Researcher: This site is a helical surface where charged and nonpolar side chains lie close together, so a binder must cover the greasy ones without stranding the charges away from water. It belongs to a lysozyme inhibitor LprI-like N-terminal domain-containing protein, and the binder is a nanobody.

Target: MRKLLIAGLLLLGAIAFAGKYENELTERMKVAEEKAQTGWDSGVRADMVNASLDLDKEWEKEMNKVYDLILKKLPAKEKTKFKSEQQKWLKNRESQVQKAYDKYTKEEGPRMAGELAASERLSITKERVLELAKRYDKMNVKK

Starting nanobody: DVQLVESGGGLVQPGGSLRLSCAASESIISISITAWYRQGPGEQRELVAVILIGGSTKYADSVKGRFTISRDNAKNMVYLLMSNLRPEDTAVYYCNRLGRSPWGQGTQVTVSS

Predicted structure:
Amino acid sequence: MRKLLIAGLLLLGAIAFAGKYENELTERMKVAEEKAQTGWDSGVRADMVNASLDLDKEWEKEMNKVYDLILKKLPAKEKTKFKSEQQKWLKNRESQVQKAYDKYTKEEGPRMAGELAASERLSITKERVLELAKRYDKMNVKK
Amino acid sequence: DVQLVESGGGLVQPGGSLRLSCAASESIISISITAWYRQGPGEQRELVAVILIGGSTKYADSVKGRFTISRDNAKNMVYLLMSNLRPEDTAVYYCNRLGRSPWGQGTQVTVSS
């Protein structure tokens, strides 16, 4: 049973065949991801934090690109809703990062809190960019 | 919504070992910070271990040297290997993407002679 479930999960769970935009995005980001990994592997706390912050900036540039692509493709009456969605998302990200920083400062001290918060910000940004990339690919399939 | 499902808890004697598993419903583990938390009776949920996007791990002082967090991106799994268990490790253990809702039901670990 466990082997069959694992085999079934491998067949089904690997799922989401990435669309064209998402694949191109992932390929484009390989160099920045490799640079970040070098910083994370350095063992120097400042370099590790900066790796996360620098990679977050690169993902945010990609977020803005795909946000603009989606916006241009949307019907006029849906553009306002999408702009509002993105503004809410931006505010929520800042709130989530601040809550994480405050919590970890209390629990683990400010040095560790900074590292965790930078990594959390990167995770939140990257997840959004991939979500938007998937949305854009779906829009391109509907002809 | 991504679902994280905990398993592997049970009753063990002091000094024993358990491995907890965290299965994600989507291929999200490689791009998430995943953490194990625990909550004892009447206590607040506390961070136990965390694995960062780049693979670095951090631990609460109370479990350093005894617990190991790891992940398998291909299987979309995170694990907590607990060794040299003590009665104070008794708790419901949760895996979570760093405090995001929703929380799973957790898996009970009981360390008792």

Modeller: Every structure and outcome here is computed, and none is measured. Numbering runs sequentially along each chain, without an antibody scheme.

Researcher: What happens with I to L at position 33 in CDR1, together with L to I at position 52 in CDR2?

Modeller: I33 rests against target S119 and E120, and L52 against target E115 and L116. The design ranks worse than its parent sequence, the best so far, and has no reliable pose. Both substitutions merely move a branch, which suggests that shape matters at one position or both.

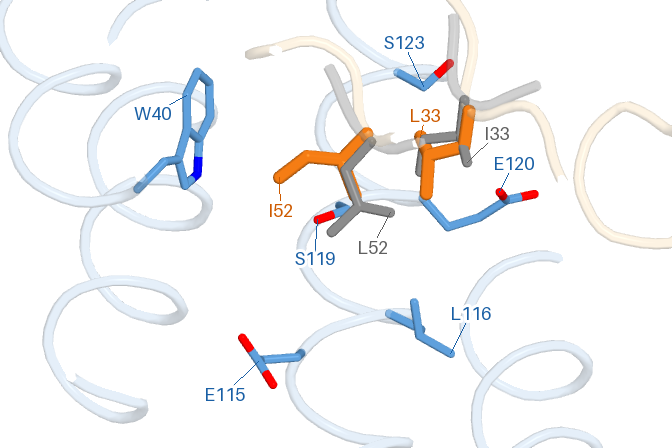
I to L at position 33 and L to I at position 52, with old side chains gray, new ones orange, and target residues, including E115, L116, S119 and E120, blue. In every panel, a dashed line is a polar contact in that particular model; the text follows the consensus of the predictions, so the two can differ.

Researcher: And R to A at position 97, in CDR3?

Modeller: R97 forms a salt bridge with target E127. Predicted binding is weaker, and the nanobody's placement becomes uncertain. Alanine has neither the reach nor the charge to pair with glutamate, which is the likely cost.

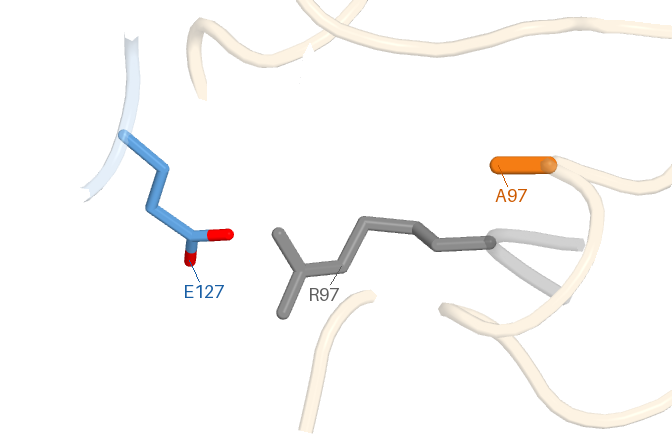
R to A at position 97, beside target E127.

Researcher: What about L to R at position 98?

Modeller: L98 lies against target Y104 and E120. This ranks worse, with no dependable pose. Although a glutamate is nearby, the spot probably suits a compact nonpolar group against the tyrosine ring.

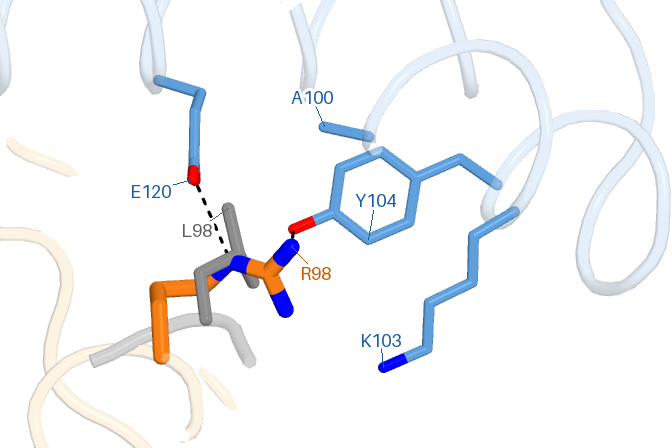
L to R at position 98, with target K103, Y104 and E120.

Researcher: How does G to T at position 54 fare?

Modeller: The backbone of G54, in CDR2, hydrogen-bonds to target Q37. Threonine gives weaker predicted binding and an unsettled complex. Its branched side chain may crowd the site or disfavor a backbone shape open to glycine.

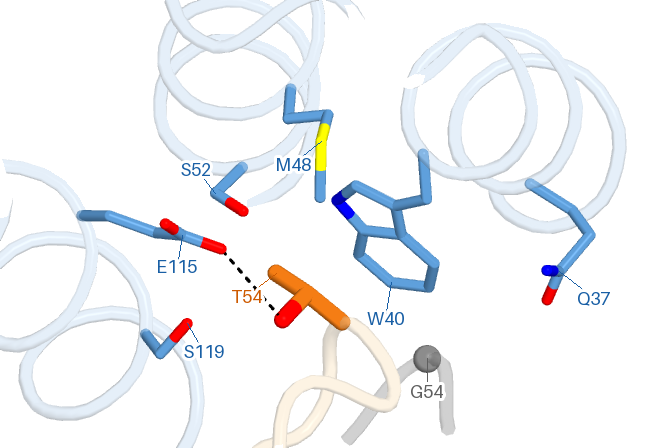
G to T at position 54, near target Q37, W40 and M48.

Researcher: Next door, I to T at position 53?

Modeller: I53 touches target L122 and S123. The design ranks worse, and its contacts cannot be assigned with confidence. A smaller, polar side chain presumably covers the target leucine less well.

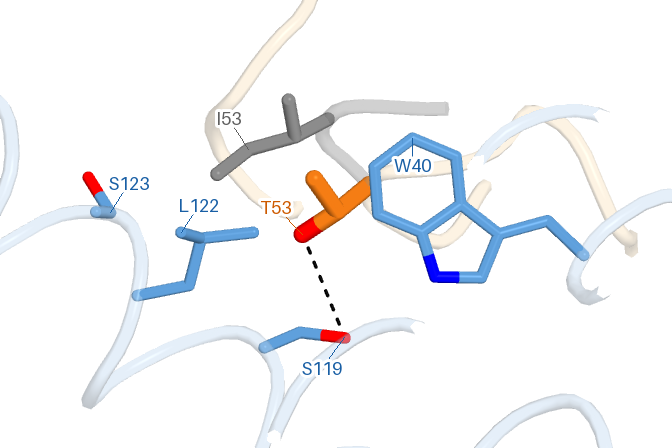
I to T at position 53, with target W40, L122 and S123.

Researcher: In CDR1, what does I to M at position 28 do?

Modeller: I28 leans on target E127. Predicted binding weakens, and no clear pose emerges. Methionine is also nonpolar, so the loss may reflect its different shape and greater flexibility.

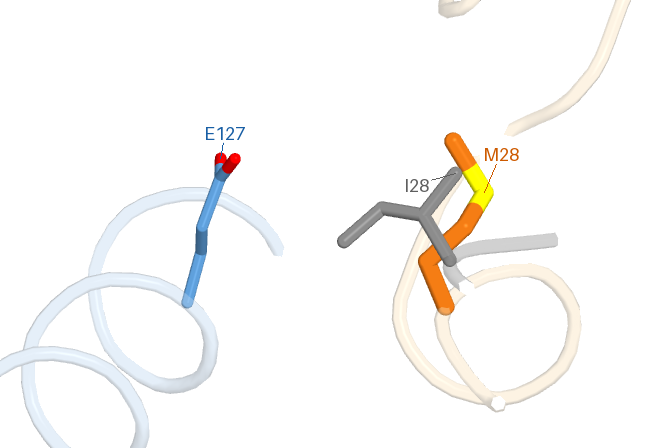
I to M at position 28, beside target E127.

Researcher: Suppose I to V at position 28 comes with I to F at position 53.

Modeller: The first isoleucine meets target E127, the second target L122 and S123. Together the substitutions rank worse, leaving the docking uncertain. Valine may be too short or phenylalanine too bulky, but their effects cannot be separated.

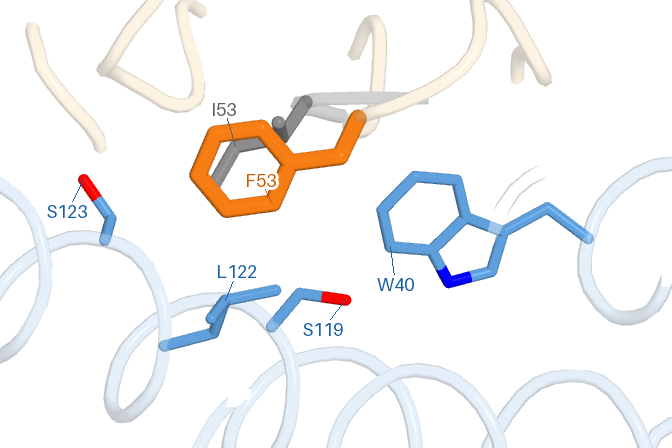
I to F at position 53, with target W40, L122 and S123.

Researcher: And I to S at position 28?

Modeller: This again replaces the isoleucine against target E127. Predicted binding is weaker, with no trustworthy pose. Since methionine also loses ground, isoleucine's branched bulk may be what suits this loop.

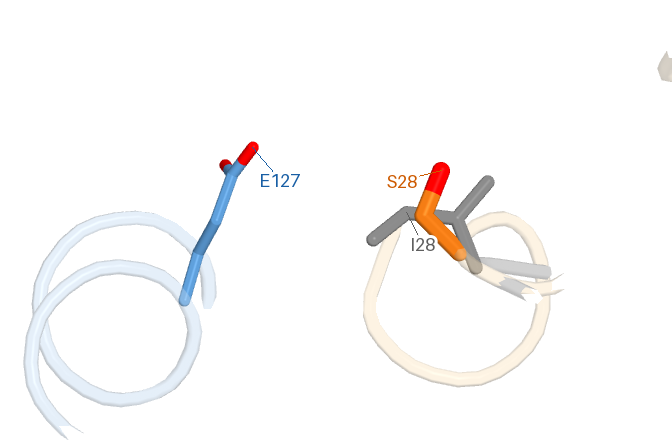
I to S at position 28, beside target E127.

Researcher: What about L to I at position 52 alone?

Modeller: L52 sits on target E115 and L116. The design ranks worse and cannot be placed reliably. Branching nearer the backbone probably fits poorly. That could account for the earlier paired result, leaving leucine at position 33 unjudged.

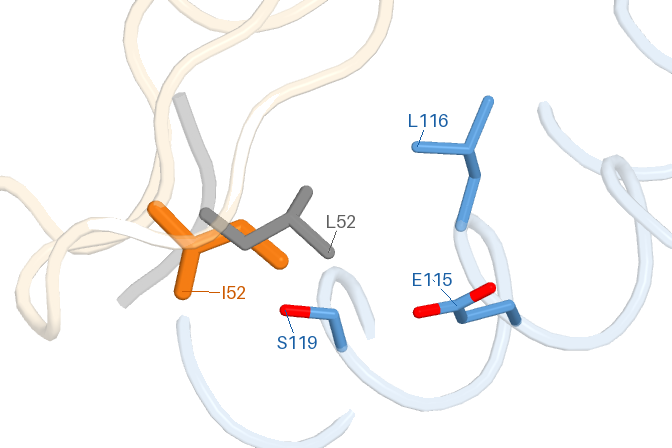
L to I at position 52, laid onto the earlier design's pose, with target E115, L116 and S119.

Researcher: And I to L at position 53?

Modeller: I53 contacts target L122 and S123. Leucine ranks better, and this design becomes the parent sequence. L53 touches the same residues, so the contacts do not explain the gain, though a subtle difference in fit is possible.

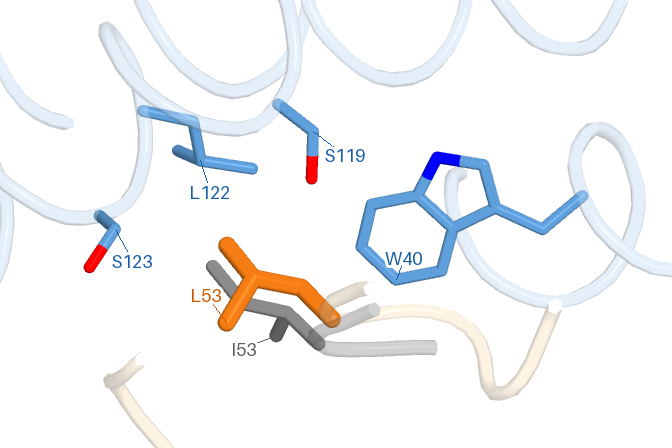
I to L at position 53, with target W40, L122 and S123.

Researcher: What comes of I to L at position 31?

Modeller: I31, in CDR1, hydrogen-bonds through its backbone to target S123 and nestles against target K126, E127 and L130. Predicted binding is weaker than for the new parent sequence, and the pose is doubtful. Moving the branch may disturb both the packing and the backbone's position.

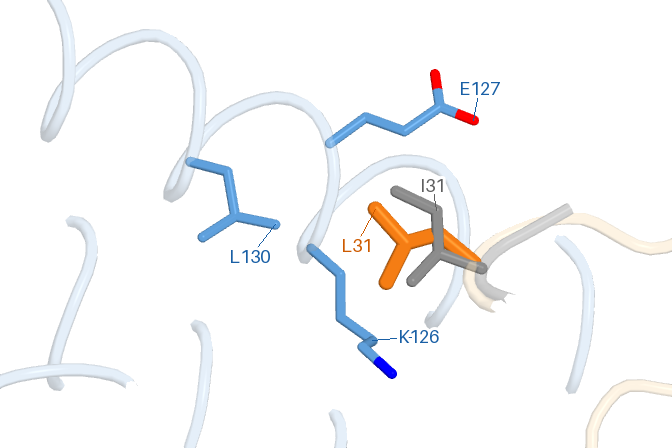
I to L at position 31, with target K126, E127 and L130.

Researcher: How about V to T at position 50 with L to I at position 52?

Modeller: In the parent sequence, V50 makes no consistent target contact, while L52 touches target E115. The pair ranks worse, without a convincing pose. Isoleucine at position 52 is already unfavorable alone, so threonine cannot be blamed on this evidence.

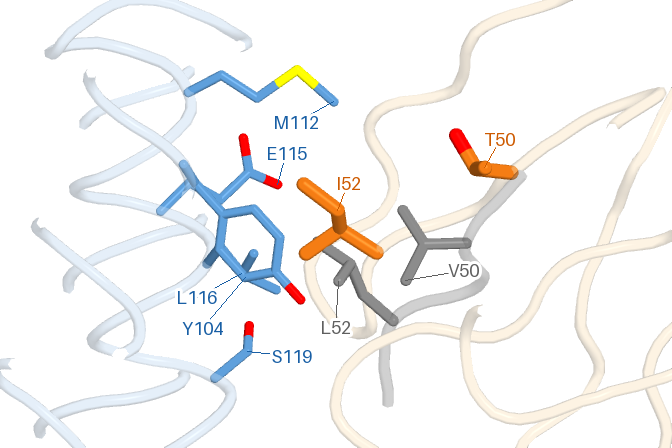
V to T at position 50 and L to I at position 52, with target M112, E115 and L116.

Researcher: In CDR3, G to D at position 99?

Modeller: G99 has no regular partner on the target. This design ranks far better and becomes the parent sequence. D99 lies against target K103 and Y104, forming a salt bridge with the lysine and a hydrogen bond with the tyrosine. Elsewhere, binder I28 regains its contact with target E127, and binder S32 hydrogen-bonds to that glutamate. The gain probably comes from placing a carboxylate beside both a positive charge and a hydrogen-bond donor.

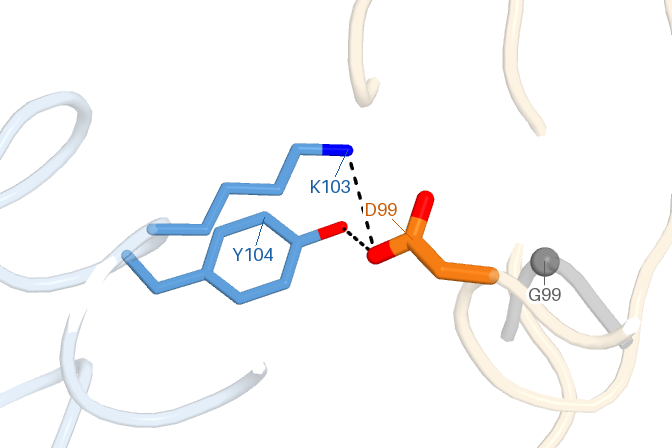
G to D at position 99, with target K103 and Y104.

Researcher: What of I to V at position 33 with S to E at position 101?

Modeller: I33 touches target S119 and E120, while S101, in CDR3, has no lasting contact. Predicted binding is stronger, so both substitutions join the parent sequence. V33 keeps only target S119, and E101 still lacks a steady partner. Binder L53 gains a backbone hydrogen bond to target S119 and binder L52 picks up packing against target E115, while the S32 hydrogen bond disappears. The smaller valine might let CDR2 settle closer, but neither substitution can be credited alone.

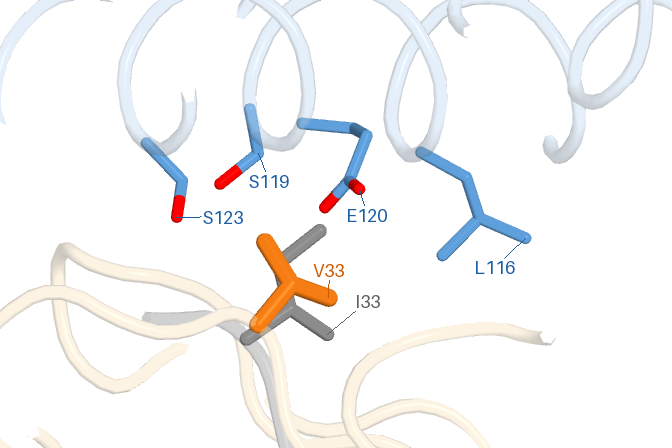
I to V at position 33, with target L116, S119 and E120.

Researcher: And L to I at position 53, restoring the original residue?

Modeller: L53 has that backbone bond to target S119 and touches target L122 and S123. The design ranks about the same, and the parent sequence keeps leucine. Isoleucine makes the same contacts, so leucine's earlier advantage seems to depend on the surrounding sequence.

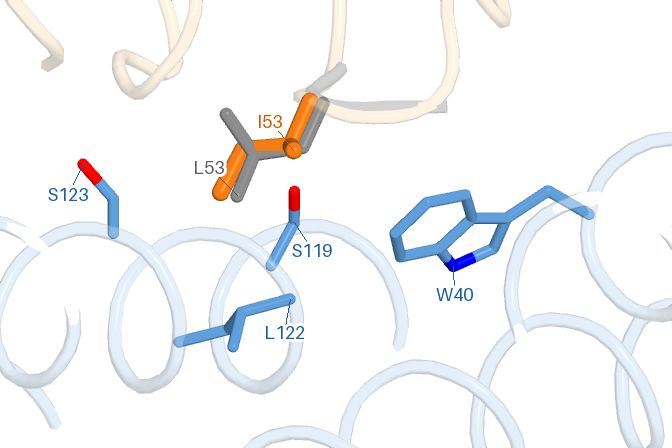
L to I at position 53, with target S119, L122 and S123.

Researcher: Which design is best overall?

Modeller: The one carrying V33, L53, D99 and E101. It ranks far better than the start, and its interface is confidently predicted.

Its sequence: DVQLVESGGGLVQPGGSLRLSCAASESIISISVTAWYRQGPGEQRELVAVILLGGSTKYADSVKGRFTISRDNAKNMVYLLMSNLRPEDTAVYYCNRLDREPWGQGTQVTVSS

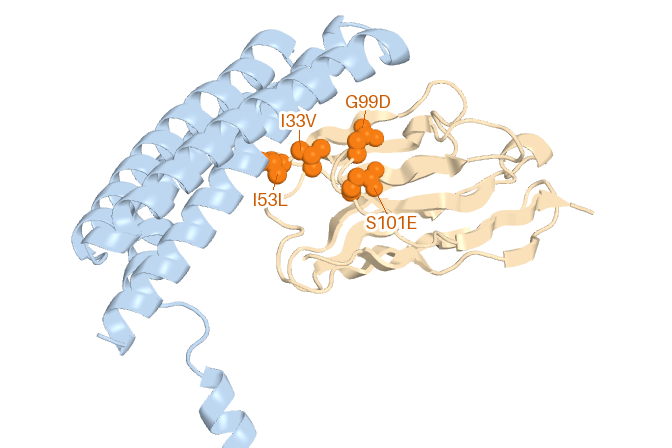
The whole final complex, with the target pale blue, the binder pale orange and side chains that differ from the start as orange spheres.

Researcher: So what does this target want from a binder?

Modeller: The predictions favor charges matched locally. In CDR3, that means an acid at position 99 for target K103 and Y104, R97 for target E127, and R100 for target E120 and E127. In CDR2, K58 pairs with target E115, although no design tests K58 or R100.

They also favor closely fitted aliphatic side chains: I31 against target L130, L52 against target E115 and S119, leucine or isoleucine at position 53 against target L122, and L98 against target Y104. The binder's framework residues Y37 and L47 meet that tyrosine too. Backbone hydrogen bonds link binder positions 31, 53 and 54 to target S123, S119 and Q37, respectively.

They argue against shifting the branch at binder position 31 or 52, putting threonine at 53 or 54, placing arginine at 98, or removing it from 97. Isoleucine is also preferred over methionine or serine at 28, even though it is not among the final contacts.